Designing a minibinder for a hemerythrin-like protein

The starting design is a 65-residue, three-helix minibinder that lies against a hemerythrin-like protein from Hexacorallia, mainly through its second and third helices. The structures and binding outcomes described here are all computed, not measured.

Target: MGLPPIECPFDIPKPFRHPDLFDKFSNCDPLPIFFLNRWNESFKVFYQNLDDEHRGLFDVVFDVDAKRGDAGAVSKAASAFKGHFTTEEAEMKKGVDAGKLDGAHYKGHCTAHNKFLELFGSFGNNLGDDEINYSMKWLVNHIKSTDFHYKGKLIQ

Starting design: PPPEEEEEFLKELEYDLKGASLEELEELFDQVEKFAEQEGEDSELLYEILDIIQDAIAERIKKSQ

Binder helix 3 runs along the target's Phe123, Tyr134, Trp138 and Asn141. Helix 2 makes salt bridges to target Lys137 and Lys144, while helix 1 rests near target Phe10 and Phe16. Each design is compared with the baseline, the best design so far, and all swaps are in the binder.

1. Phe35Glu replaces a helix 2 aromatic that has no steady contact with the target. Predicted affinity increases, and this becomes the baseline. Glu35 makes no steady contact either, but the binder shifts and its Glu24 meets target Phe25. The benefit seems indirect, and the contacts leave its cause unclear.

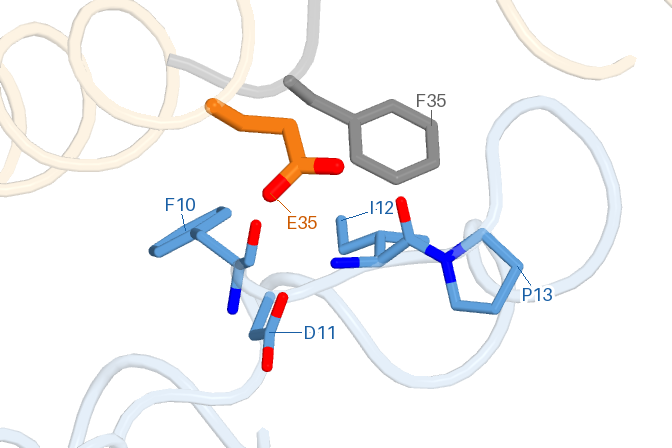
Phe35Glu near target Phe10 and Ile12, with the old side chain gray, the new one orange and target residues blue. Each close-up shows one of several predicted models, with close polar atoms joined by dashes; the text counts only contacts that most of the models share.

2. Asp30Ser + Glu33Lys + Glu35Pro alters helix 2, where Asp30 grazes target Pro32 and Lys137, Glu33 pairs with that lysine, and Glu35 is free. The predicted loss is large, with no reliable placement of the binder. Lys33 may repel its former partner, and proline may disrupt the helix.

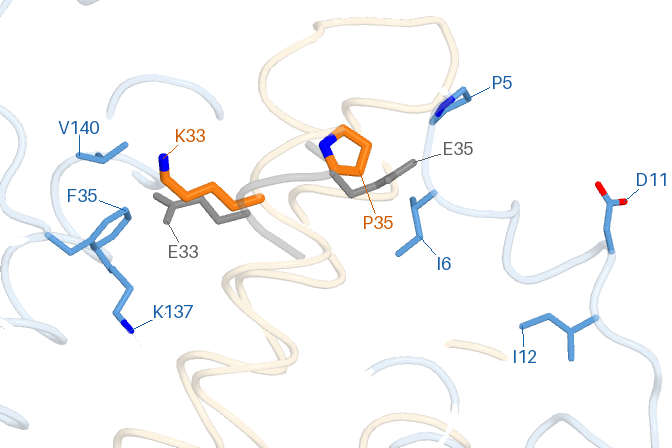
Glu33Lys and Glu35Pro, with target Ile12, Phe35, Lys137 and Val140.

3. Leu22Phe enlarges a helix 2 residue that rests against target Asp130. Predicted affinity decreases. Phe22 keeps that contact, but the binder moves, gaining hydrogen bonds to target Asn133 and Glu131 while its Glu24 leaves target Phe25. The ring itself finds no new partner.

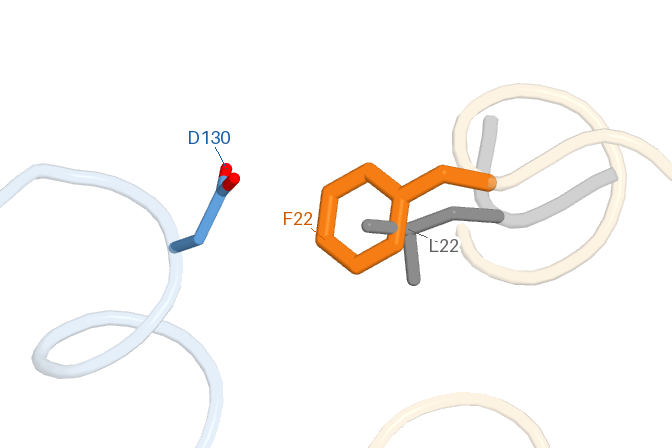
Leu22Phe beside target Asp130.

4. Glu5Tyr + Phe9Thr + Glu27Asp changes two helix 1 residues now without steady contacts, plus Glu27, which lies on target Phe25. The modelled interface is about as good as before, so the baseline stays. Thr9 reaches target Phe16 and His18, Tyr5 stays free, and Asp27 just brushes target Leu31. Binder Gln31 and Val32 take over at Phe25, perhaps offsetting the lost contacts.

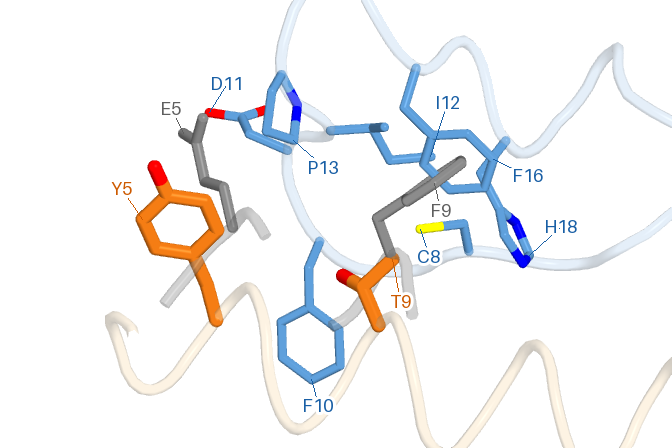
Phe9Thr and Glu5Tyr, with target Phe10, Phe16 and His18.

5. Leu22Thr + Glu24His replaces residues touching target Asp130 and Phe25, respectively. The modelled interface deteriorates sharply. Thr22 scarcely reaches Asp130, and His24 lies on target Phe10 as the binder shifts. Weaker packing at position 22 may contribute, though the swaps cannot be separated.

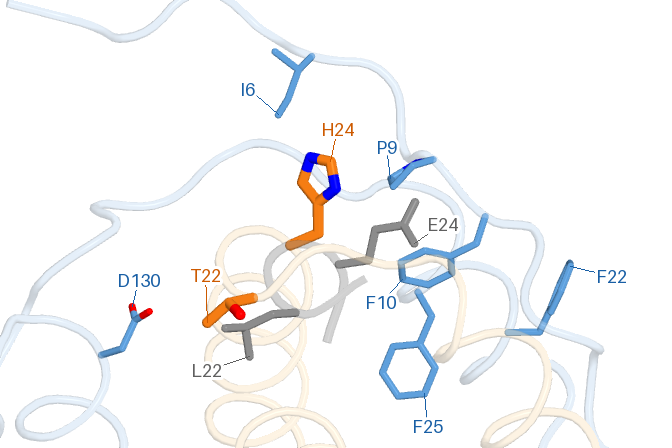
Glu24His and Leu22Thr, with target Phe10, Phe25 and Asp130.

6. Glu26Asp + Glu27Gly + Leu50His involves an acid close to target Asp130, a contact with target Phe25, and a helix 3 leucine against target Asn141. Predicted affinity falls steeply, and the binder's position becomes uncertain. Glycine may loosen helix 2 and histidine may pack poorly, while Asp26 keeps the like charge.

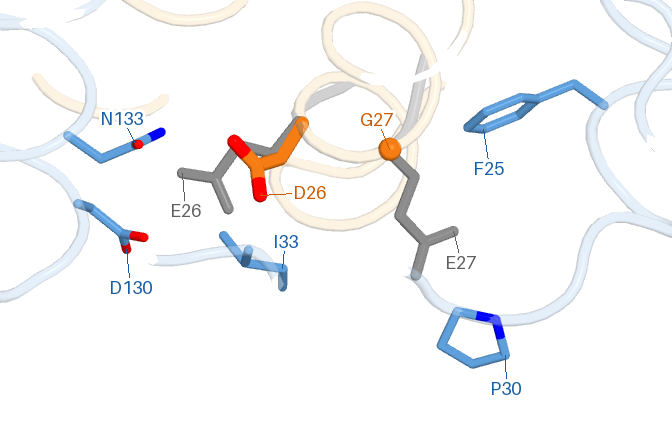
Glu26Asp and Glu27Gly laid onto the baseline's pose, with target Phe25, Asp130 and Asn133.

7. Gln54Trp + Ile57Tyr puts aromatics on helix 3, where both original residues touch target Tyr134 and Gln54 also meets Trp138. The pair is expected to hurt badly, and no convincing complex emerges. Two large rings probably crowd a surface already lined with the target's own aromatics.

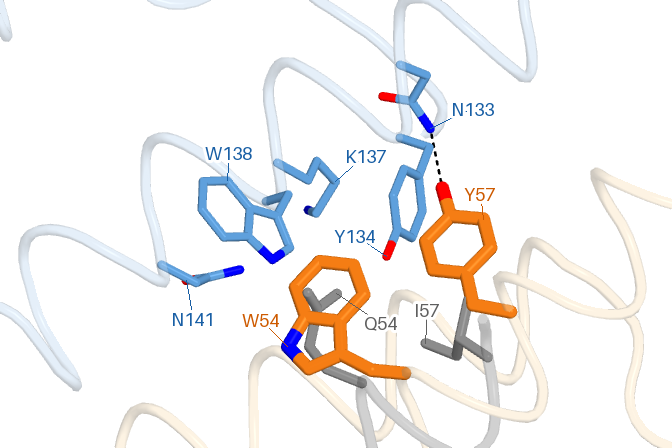
Gln54Trp and Ile57Tyr, with target Tyr134, Lys137, Trp138 and Asn141.

8. Pro1Ile + Tyr47Ile + Ala58Met changes the free N-terminus, a tyrosine lying across target Asn141, Lys144 and Ser145, and an alanine against target Tyr134. A large predicted loss follows, without a dependable binding pose. Ile47 may cover too little surface, or Met58 may not fit where alanine does.

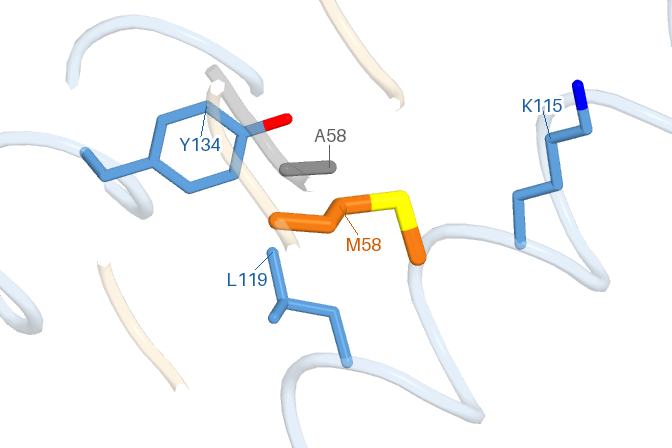
Ala58Met, with target Lys115, Leu119 and Tyr134.

9. Glu27Arg + Gln31Leu + Gln54Leu replaces Glu27 on target Phe25, the uncontacted Gln31, and Gln54 on target Tyr134 and Trp138. The modelled interface improves, and all three swaps enter the baseline. Leu54 keeps both aromatic partners and adds target Lys137 and Asn141. Leu31 covers target Phe25, while Arg27 skims target Pro30 and Leu31. Better hydrophobic packing plausibly outweighs the loss of binder Glu33's salt bridge, though no swap can take sole credit.

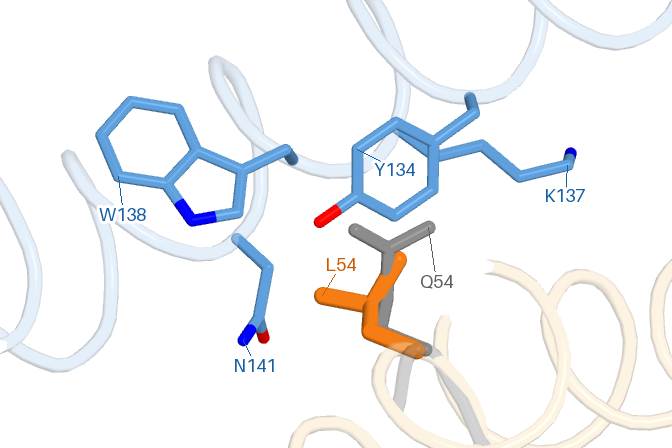
Gln54Leu among target Tyr134, Lys137, Trp138 and Asn141.

10. Tyr47Phe + Ile61Lys removes a hydroxyl near target Lys144 and Ser145 and replaces an isoleucine nestled among target Phe123, Asp130, Glu131 and Tyr134. Predicted affinity decreases greatly, leaving no trustworthy pose. Despite the nearby acids, position 61 may need nonpolar packing against the rings, although the lost hydroxyl could also matter.

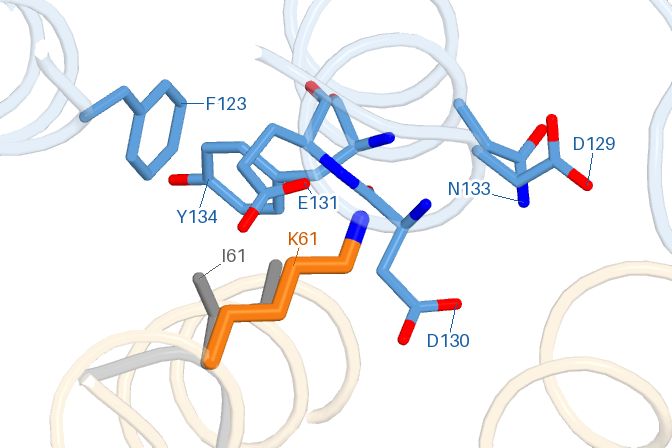
Ile61Lys laid onto the baseline's pose, with target Phe123, Asp130, Glu131 and Tyr134.

11. Leu22Phe returns on the current baseline, where Leu22 still touches target Asp130. Predicted affinity is essentially unchanged, and leucine stays. Phe22 holds the same contact, while binder Leu54 slips off target Trp138. In neither background does the larger side chain offer an advantage.

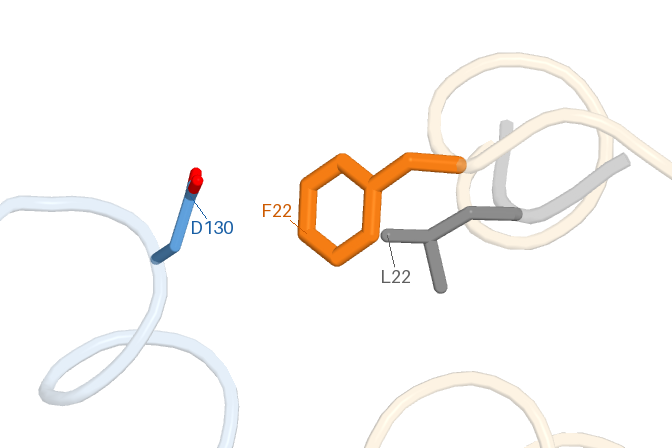
Leu22Phe next to target Asp130.

12. Asp16Asn + Leu45Phe changes a helix 1 residue on target Ile12 and a helix 3 residue with no steady partner. There is no clear predicted gain or loss, and the baseline stands. Asn16 hydrogen-bonds to the backbone of target Asp11, and Phe45 meets target Pro15 and Arg17. However, binder Leu50 leaves target Asn141, so the new loop contacts may merely compensate.

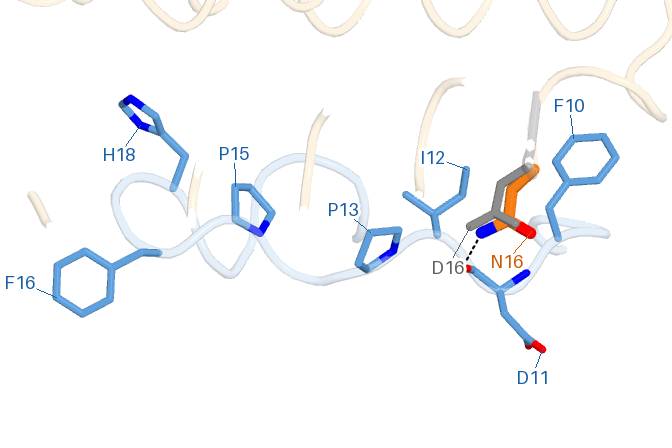
Asp16Asn, with target Asp11, Ile12 and Phe16.

13. Glu5Leu + Asp30Ile + Leu54Tyr replaces the free Glu5, the acid now paired with target Lys137, and the leucine on target Tyr134 and Trp138. The modelled interface deteriorates severely, and the binder cannot be placed with confidence. As in design 7, an aromatic at position 54 may be too bulky; isoleucine also cannot keep the salt bridge.

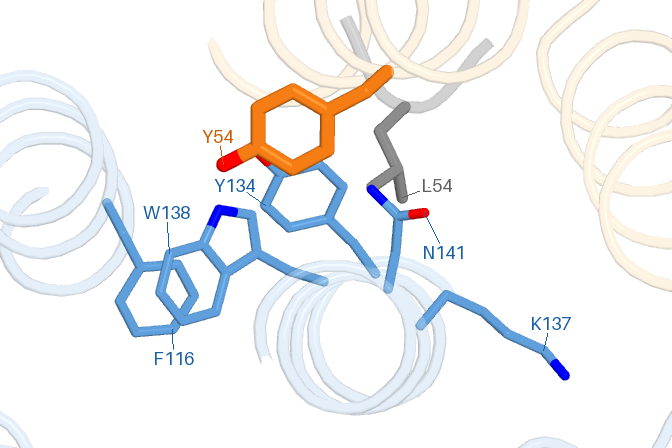
Leu54Tyr, with target Tyr134, Lys137, Trp138 and Asn141.

14. Phe9Thr + Glu26Gln + Val32Thr changes two residues without steady contacts and neutralizes the acid near target Asp130. Predicted affinity holds about level, so none is kept. Gln26 hydrogen-bonds to Asp130 and touches target Pro32, Thr9 meets target Pro15, and Thr32 grazes target Phe16 and Leu21. Binder Asp30 loses its salt bridge, possibly cancelling any relief from repulsion.

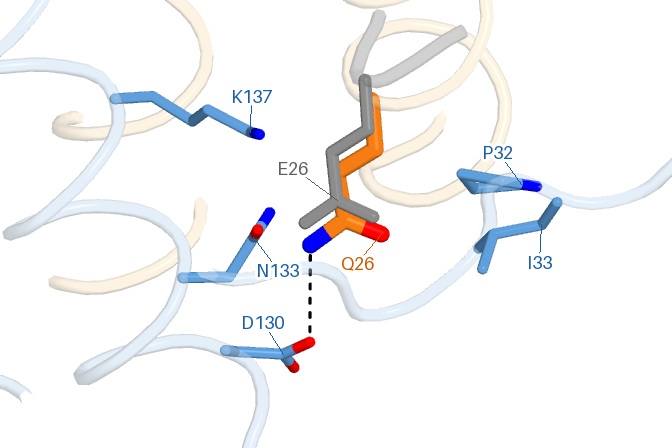
Glu26Gln, with target Pro32, Asp130 and Lys137.

15. Glu26Ser + Glu33Tyr replaces the acid near target Asp130 and another that now only brushes target Val140. The result is a predicted gain and a new baseline. Tyr33 lies against target Phe35 and Val140, while Ser26 lightly touches target Lys137. Covering a hydrophobic patch and removing a repulsive charge could both contribute.

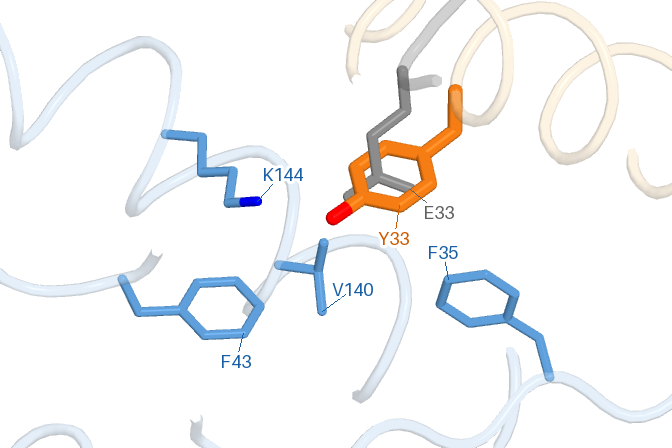
Glu33Tyr, with target Phe35, Phe43, Val140 and Lys144.

16. Asp16Arg + Glu24Asp + Leu54Gln changes a residue grazing target Phe16, an uncontacted acid, and the leucine spanning target Tyr134, Lys137, Trp138 and Asn141. Together they are expected to hurt. Gln54 hydrogen-bonds to the Tyr134 backbone but loses Trp138 and Asn141. Arg16 skims target Asp11 and Pro13, and Asp24 reaches target Pro9, Phe10 and Phe25. These additions apparently cannot replace leucine's packing, consistent with design 9.

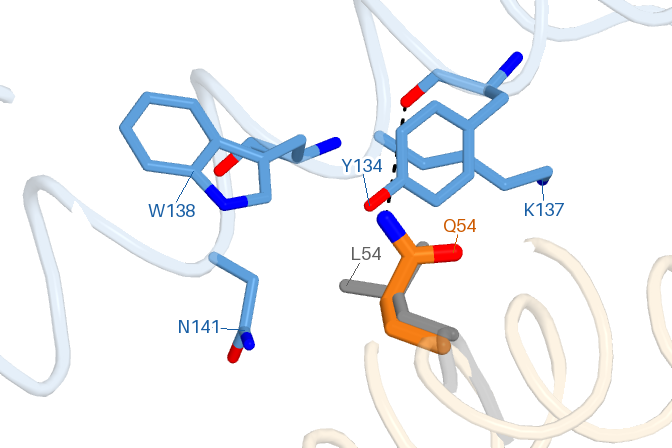
Leu54Gln, with target Tyr134, Lys137, Trp138 and Asn141.

17. Pro1Met + Glu12Asp alters the free N-terminus and shortens a helix 1 acid paired with target Arg17. The modelled interface neither improves nor deteriorates appreciably, and the baseline remains. Neither new residue makes a steady contact, suggesting that the Arg17 salt bridge is dispensable.

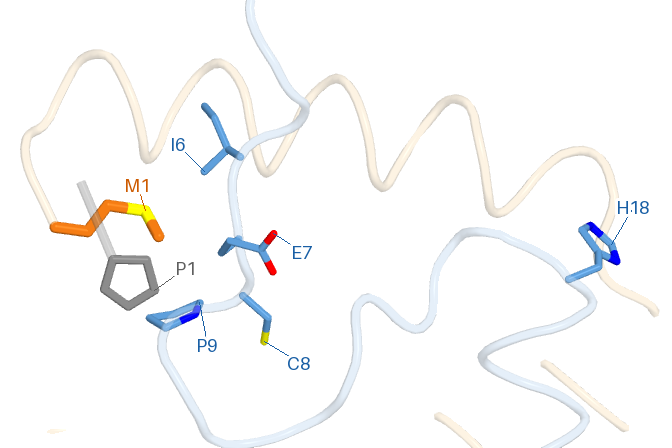
Pro1Met, with target Ile6, Pro9 and His18.

Design 15 is the best overall, carrying Glu26Ser + Glu27Arg + Gln31Leu + Glu33Tyr + Phe35Glu + Gln54Leu. Its predicted affinity is far above that of the start, and its interface is modelled with confidence.

Final design: PPPEEEEEFLKELEYDLKGASLEELSRLFDLVYKEAEQEGEDSELLYEILDIILDAIAERIKKSQ

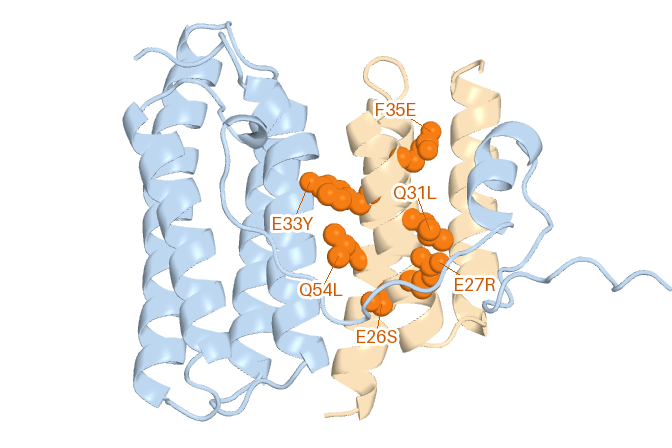
The final complex, with the target pale blue, the binder pale orange and the side chains that differ from the start as orange spheres.

The predictions favor a compact nonpolar face on binder helix 3: Leu54, Ile57, Ala58 and Ile61 around target Tyr134, with Leu54 reaching Trp138 and Ile61 reaching Phe123. Alongside, binder Leu50 and the hydrogen-bonding Asp51 meet target Asn141, and binder Tyr47 covers target Lys144 and Ser145.

On helix 2, they favor leucines at 28 and 31 against target Phe25, an aromatic at 33 over target Phe35 and Val140, and a small neutral residue at 26. Binder acids at 30, 35 and 37 pair with target Lys137, Lys24 and Lys144, respectively. Extra helix 1 contacts with the target's N-terminal loop bring no evident predicted gain.

The changes to avoid are bulky residues at 54, 57 and 58, lysine at 33 or 61, threonine at 22, and proline or glycine within helix 2. Each appears only alongside other swaps, so these cautions are inferences from combined predictions.